# Designing a minibinder for a TfoX N-terminal domain protein

The target is a TfoX N-terminal domain-containing protein from Actinomycetes.

Target sequence: MKMPKHTDEDKARFRDLVPEGPGVEVKPMFGSLGAFVNGNMFAGLFSPNIGVKLDPESLEELRGIEGSGPFGPAERPMGGYLSLPATFTDEQATAWVERAREYVATLPPKVKKPKPATKA

Starting binder: MTLKELIRQILELGLEESEMDLFMFYAMLISKSPKSSYKKFKKERREIIRNASGNERRAAELILEYVEENQ

Predicted starting complex, target first:
Amino acid sequence: MKMPKHTDEDKARFRDLVPEGPGVEVKPMFGSLGAFVNGNMFAGLFSPNIGVKLDPESLEELRGIEGSGPFGPAERPMGGYLSLPATFTDEQATAWVERAREYVATLPPKVKKPKPATKA
Amino acid sequence: MTLKELIRQILELGLEESEMDLFMFYAMLISKSPKSSYKKFKKERREIIRNASGNERRAAELILEYVEENQ
Repeated sequence: MKMPKHTDEDKARFRDLVPEGPGVEVKPMFGSLGAFVNGNMFAGLFSPNIGVKLDPESLEELRGIEGSGPFGPAERPMGGYLSLPATFTDEQATAWVERAREYVATLPPKVKKPKPATKA
Repeated sequence: MTLKELIRQILELGLEESEMDLFMFYAMLISKSPKSSYKKFKKERREIIRNASGNERRAAELILEYVEENQ
């Protein structure tokens, strides 16, 4: 049945699913949330779906699970992402989000440019 | 401009995969946002430009132009 504050509950759940740790940040993004490690996004909330960025082998595994689907705009889905099945328990969802974090943590970090005039 | 046009223009910038994914996510989010929500996004709008350079900055500008044109 429909719930009036479903999106707020989805945000709370998303925050609970994302592991805390060095370099991990959950950011507000135009009314929703995204999870980043070392400046690179590894999971995103687009209510009611959670998308995760995975290595190709993990993507194939998740794609074979009933209820997974594309993530991103229909005009061009986001490469390397899949949405988690709605039937996943919190434990299952946490495991896949952590798998995404581990994968994306191996990619080159995205760092802000240093301020050129502040340091010699 | 339409969402379809916004996405096409961002794709033409040839961003790296992680950057392209990020801006596709931004495009999806703003397409579902009501106009009344734009004031609530002041922080996000400022951050998207502040953190962007080169072609990423062009993508951020396109996102913000879409928001402004569709309020």

All structures and binding changes here are computed rather than measured, and reflect how a structure prediction model scores each variant's interface.

## Binder helices 2 and 3

What does Y26I do in binder helix 2, where Tyr26 rests against the target's Met29 and Phe30? Predicted binding is stronger, and this variant becomes the running best. Ile26 keeps both partners, while contacts shift elsewhere, with binder Ser18 now meeting target Asn40. A compact hydrophobic side chain may suit this nonpolar patch better than a large ring.

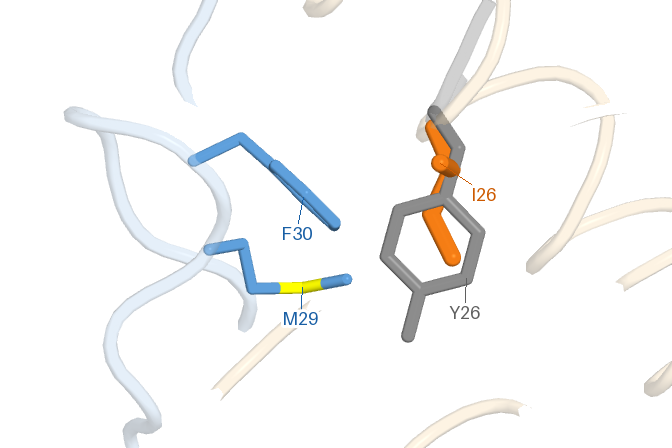
Y26I beside target Met29 and Phe30, with the old side chain gray, the new one orange and target residues blue. Here and below, any dashes link polar atoms that lie close in one sampled model; the discussion ignores those that don't recur across predictions.

Binder Ser18 hydrogen-bonds to target Asn40, and binder Arg45, in helix 3, lies against target Phe30. How does S18N/R45L fare? It scores far below the running best. The model cannot place the binder reliably, so there are no new contacts to interpret, and neither mutation can be singled out.

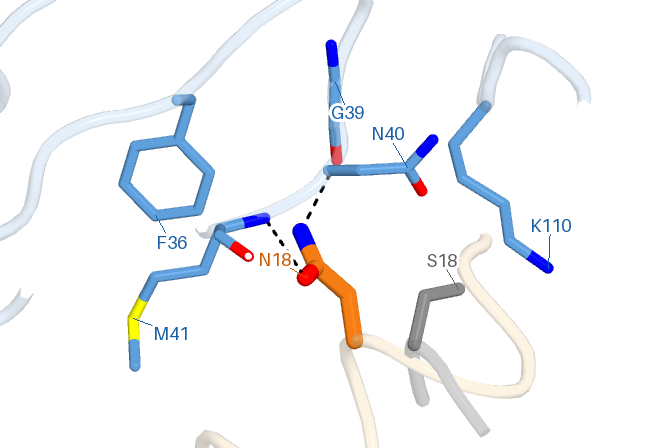
S18N with target Phe36, Asn40 and Met41.

In helix 3, binder Glu44 touches target Met29 and Phe30 and hydrogen-bonds to their backbone. What follows from E44K? Computed binding goes down. Lys44 only grazes Phe30, and the hydrogen bonds disappear. A carboxylate can accept bonds from backbone NH groups whereas lysine's side chain cannot, which probably explains the loss.

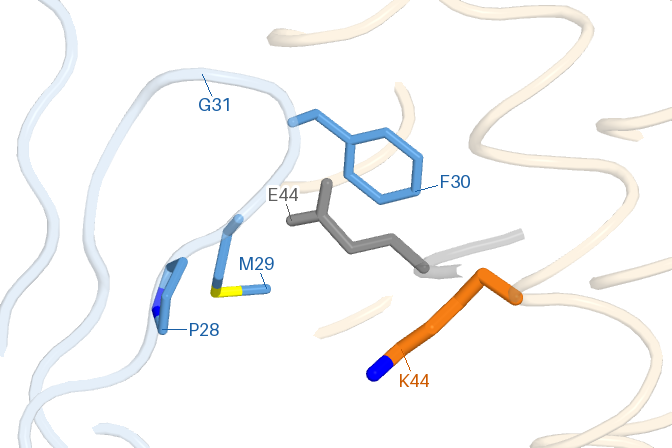
E44K with target Met29, Phe30 and Gly31.

## Around target Met78 and Lys53

Does M24L matter in helix 2, where binder Met24 contacts target Pro73 and Met78? The score is about the same, and the running best keeps methionine. Leu24 reaches the same partners, suggesting that either hydrophobic side chain can fill this space.

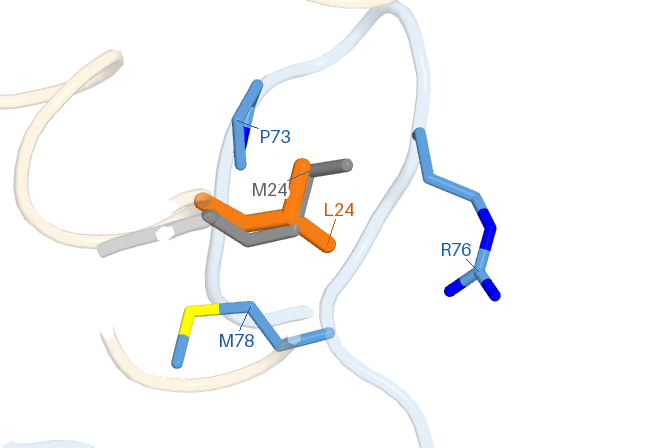
M24L with target Pro73, Arg76 and Met78.

Binder Asp21, also in helix 2, forms a salt bridge with target Lys53 and leans on target Tyr81. What comes of lengthening it with D21E? Predicted binding hardly changes, so Asp21 stays. Glu21 retains those interactions, touches target Met78 and hydrogen-bonds to the backbone of target Gly80. Meanwhile, binder Glu17 loses its bridge to Lys53 and binder Ser18 lets go of target Asn40, so gains and losses may cancel.

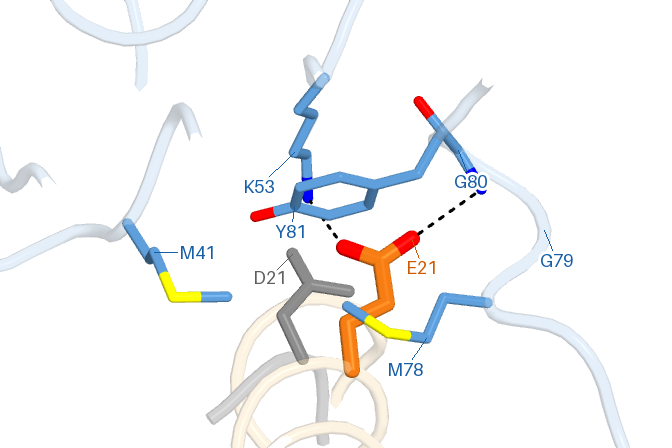
D21E with target Lys53, Met78, Gly80 and Tyr81.

What about D21Y/S37W, which replaces that same aspartate along with binder Ser37, a helix 3 residue that just brushes target Phe30? The pair is expected to hurt greatly, and no dependable bound structure emerges. Losing the charge facing target Lys53 is a plausible cause, though either bulky ring could also crowd the interface.

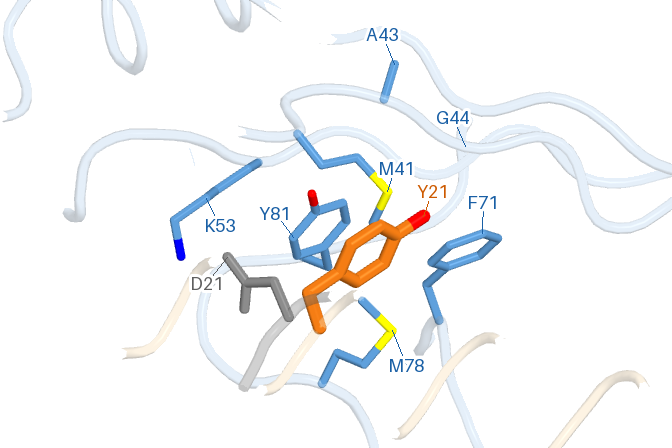
D21Y overlaid on the earlier design's pose, with target Met41, Lys53, Met78 and Tyr81.

Binder Glu17 in helix 2 also forms a salt bridge with target Lys53. How does E17I compare with the running best? Predicted binding is much weaker, and the binder's placement becomes uncertain. Isoleucine cannot pair with lysine, so an acid seems preferred here. Yet D21E loses this bridge at no net cost, which suggests that putting a branched, nonpolar group at this site may be part of the problem.

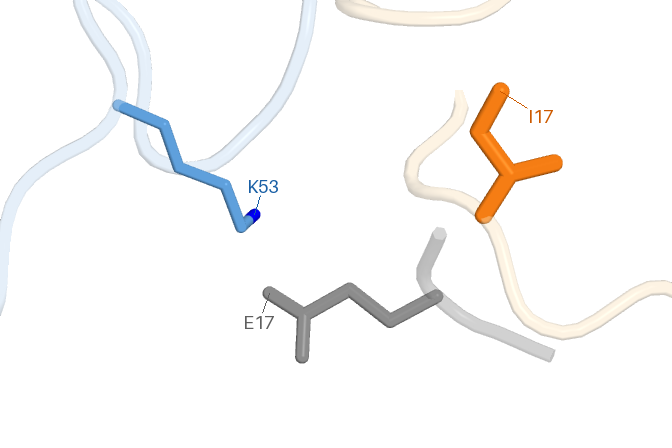
E17I overlaid on the earlier design's pose, with target Lys53.

## The charged edges and the hydrophobic center

In helix 1, binder Leu11 lies against target Arg76, while binder Ala52 sits in a loop with no lasting target contact. What is the effect of L11D/A52T? Computed binding goes up, and both mutations join the running best. Asp11 stays against Arg76 and adds a salt bridge, whereas Thr52 still has no steady partner. The new charge pair is the likelier reason, although neither mutation is tested alone.

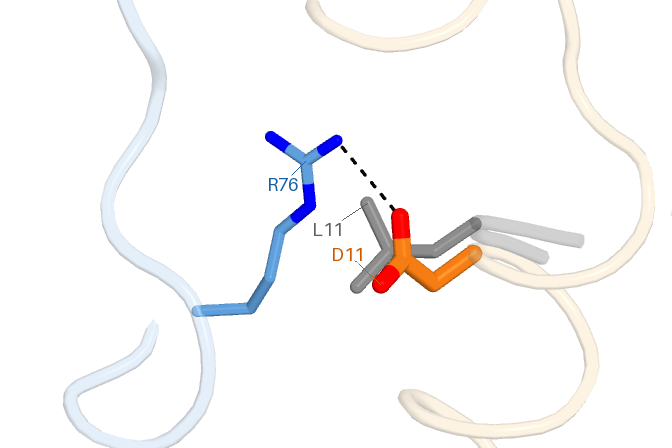
L11D with target Arg76.

Binder Glu19 and Asp21 in helix 2 form salt bridges with target Lys110 and Lys53, respectively. Where does E19Q/D21I rank? It is far inferior by the score, with no trustworthy pose to inspect. Each mutation removes a negative charge facing a lysine, which probably matters, but their shares cannot be separated.

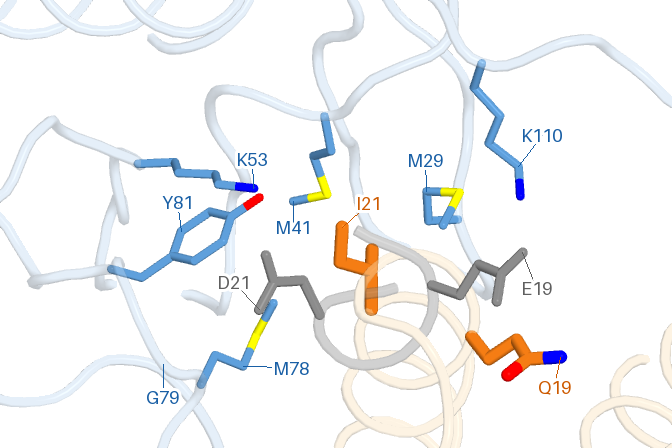
E19Q/D21I with target Lys53, Tyr81 and Lys110.

Binder Phe25, midway along helix 2, nestles among target Met29, Leu33, Met41, Gly44, Leu45, Phe71 and Met78. What happens with F25L? The variant scores below the running best. Leu25 still reaches the methionines and Phe71 but loses Leu33, Gly44 and Leu45. The smaller side chain appears to leave this hydrophobic pocket partly empty.

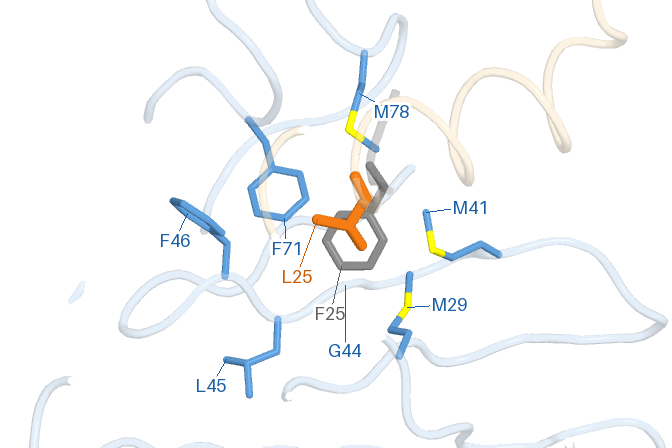
F25L with target Met29, Met41, Gly44, Leu45, Phe71 and Met78.

On helix 3, binder Phe41 touches target Phe30 and Gly31, and binder Arg45 also meets Phe30. How does F41Y/R45I turn out? It is superior by the score and becomes the running best. Tyr41 keeps its packing and adds hydrogen bonds to the backbone of both target residues, while Ile45 sits against Phe30. The added hydroxyl, a more hydrophobic neighbor for the target's ring, or both could be responsible.

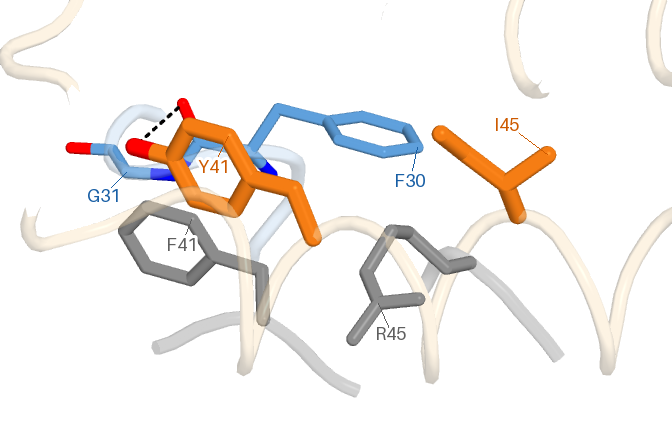
F41Y/R45I with target Phe30 and Gly31.

## The target's loops and the surface around Asn40

What does I7Q do in helix 1, where binder Ile7 lies along target Pro73, Glu75 and Arg76? Predicted binding is weaker. Gln7 keeps Pro73 and Arg76 but loses Glu75, and binder Met20 parts from Arg76. A flexible polar side chain may sit less well against the proline than a branched one with a nonpolar surface.

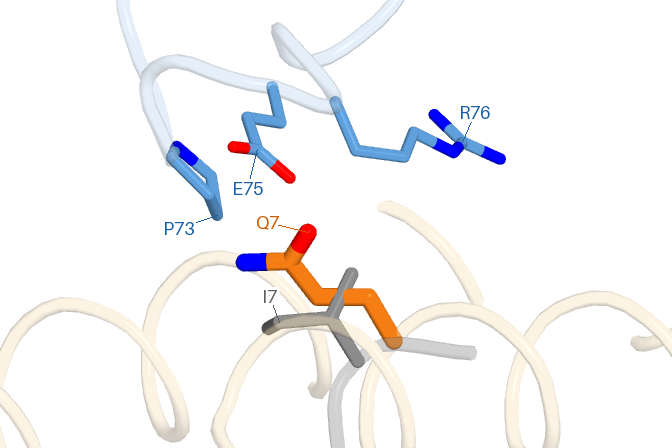
I7Q with target Pro73, Glu75 and Arg76.

In helix 2, binder Ile26 and Leu29 both contact target Met29 and Phe30, and the leucine also reaches target Ser32 and Phe46. What results from I26V/L29P? Computed binding falls sharply. Both new residues lose target Met29, and binder Pro29 also loses Ser32. Proline lacks the backbone NH that a helix relies on, making it the main suspect, though the shorter valine may contribute.

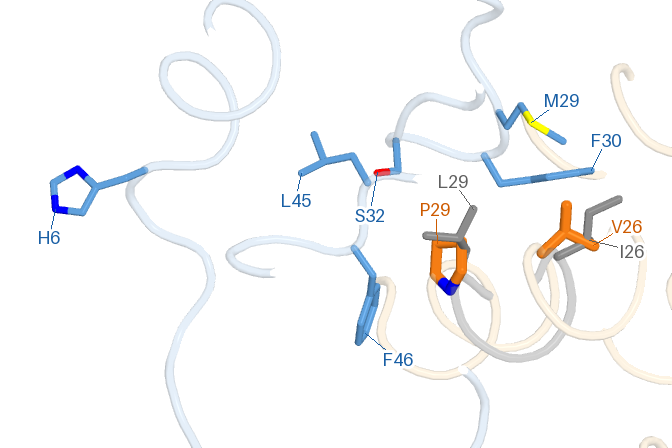
I26V/L29P with target Met29, Phe30, Ser32 and Phe46.

With binder Ser18 hydrogen-bonded to target Asn40 and binder Ile45 against target Phe30, how does S18F/I45Y do? It scores far below the running best. Phe18 trades the hydrogen bond for contact with target Asn40, Lys53, Val104 and Leu107, and Tyr45 stays on Phe30. Binder Tyr41 and Glu44 lose hydrogen bonds to the backbone of target Gly31 and Phe30, respectively. The larger rings may nudge the binder out of position despite touching more of the target.

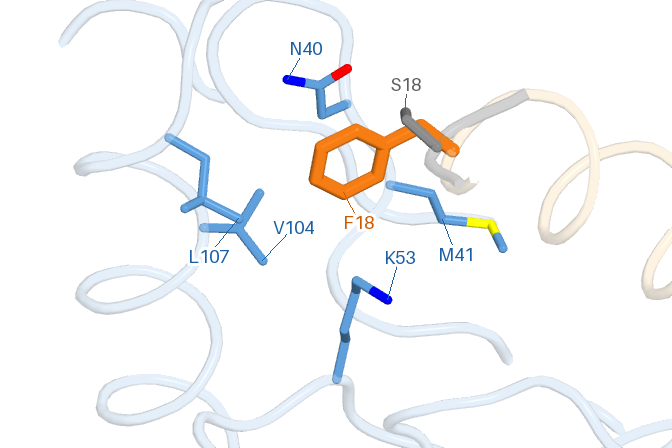
S18F with target Asn40, Lys53, Val104 and Leu107.

## The rim of the interface and its surroundings

Neither binder Ala27 in helix 2 nor binder Ile63 in helix 4 touches the target consistently. Does A27L/I63M change anything? Predicted binding stays roughly level, and the pair is not carried forward. Neither new residue gains a steady target contact, which may be why. Binder Tyr41 loses its hold on target Gly31, so that interaction seems dispensable here.

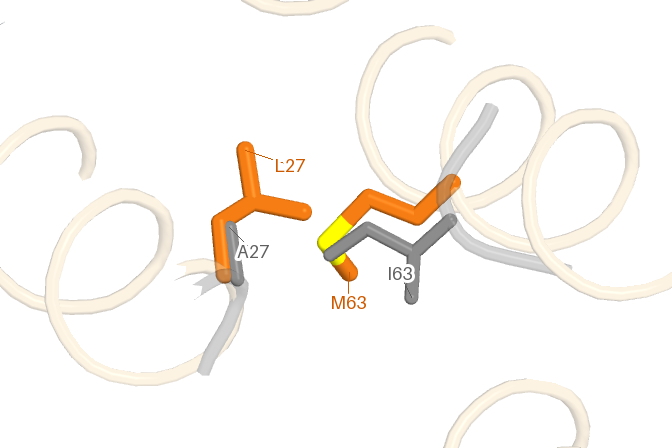
A27L/I63M, with no target residue near enough to be drawn.

What if I7D puts an acid where binder Ile7 meets target Pro73, Glu75 and Arg76? The mutation is expected to hurt. Asp7 touches only Pro73 and forms no salt bridge with Arg76. A negative charge probably sits poorly against the proline and near the acidic Glu75.

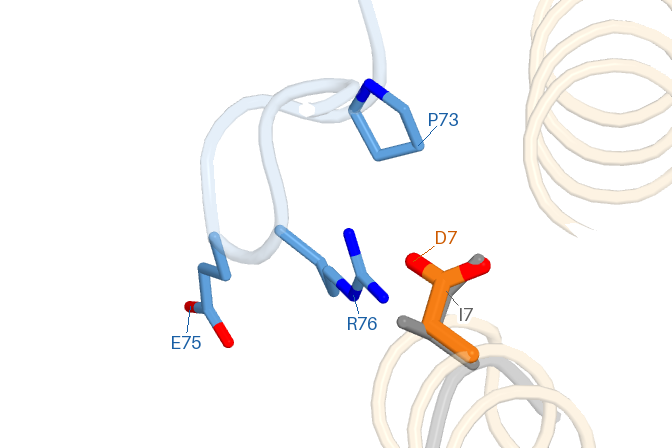
I7D with target Pro73, Glu75 and Arg76.

Binder Ser33, in a loop, lightly contacts target Met3 and Phe30, and binder Asn51 in helix 3 skims target Lys113 and Lys115. How does S33F/N51E rank? Predicted binding is far weaker, and the model settles on no reliable arrangement. The faint original contacts do not explain so large a drop.

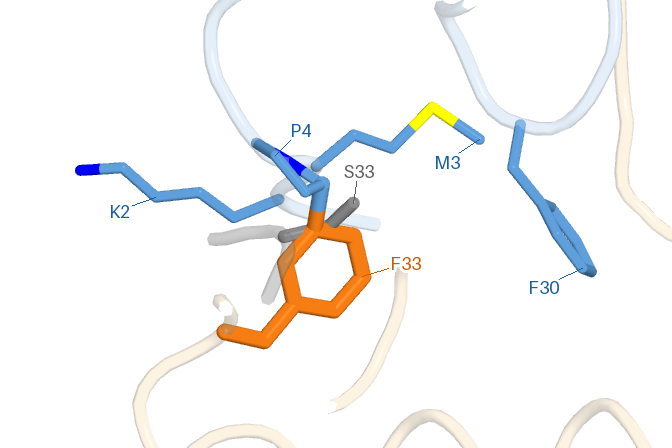
S33F with target Met3, Pro4 and Phe30.

What is the outcome of I7T/E17D, given that binder Ile7 lines target Pro73, Glu75 and Arg76 and binder Glu17 pairs with target Lys53? It scores about even with the running best, which stays unchanged. Asp17 preserves the salt bridge, while Thr7 touches only Pro73. Since Asp7 has the same reach and fares worse, threonine's uncharged, branched shape may be what is tolerated, unless E17D offsets a loss.

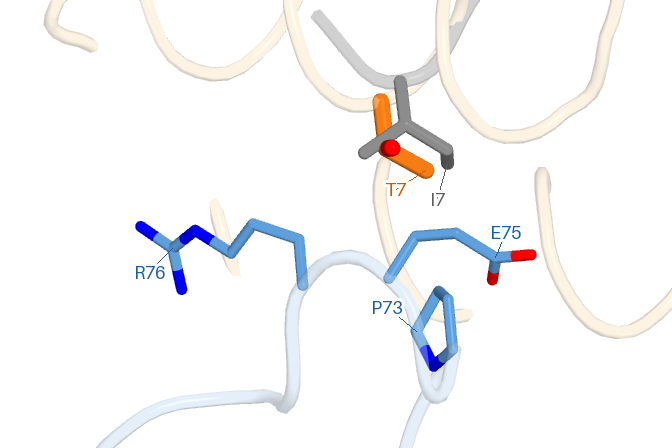
I7T with target Pro73, Glu75 and Arg76.

## The whole interface

The best design overall carries L11D/Y26I/F41Y/R45I/A52T. It scores far above the start, and its interface is predicted with confidence.

Final binder: MTLKELIRQIDELGLEESEMDLFMFIAMLISKSPKSSYKKYKKEIREIIRNTSGNERRAAELILEYVEENQ

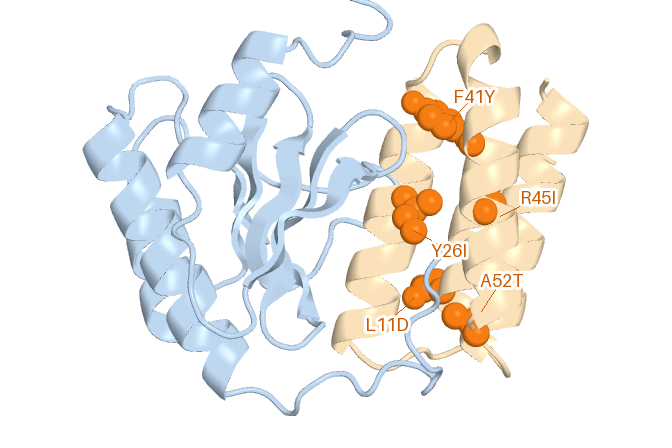
The whole final complex, with the target pale blue, the binder pale orange and side chains that differ from the start as orange spheres.

The predictions favor an unbroken binder helix 2 with a hydrophobic face. Phe25 fills the central pocket better than leucine, isoleucine beats tyrosine at position 26, and position 24 accepts methionine or leucine. Binder Met28 and Leu29 extend this face over target Phe46, although neither is varied alone.

Around that center, they favor acids opposite the target's basic residues. Binder positions 17 and 21 face Lys53, and each appears to accept aspartate or glutamate. Binder Asp11 pairs with target Arg76 and binder Glu19 with target Lys110, though the evidence for both comes from paired mutations. At target Phe30, the preferred arrangement combines backbone hydrogen bonds from binder Tyr41 and Glu44 with packing from binder Ile45. Against target Pro73, binder position 7 suits isoleucine and perhaps threonine.

The predictions argue against removing the acids that face lysines, reversing the charge at binder position 44, shrinking Phe25, or placing glutamine or aspartate at position 7. With less certainty, since each comes with a second mutation, they also disfavor proline within helix 2, larger replacements for binder Ser18, and bulky rings at binder positions 33, 37 and 45.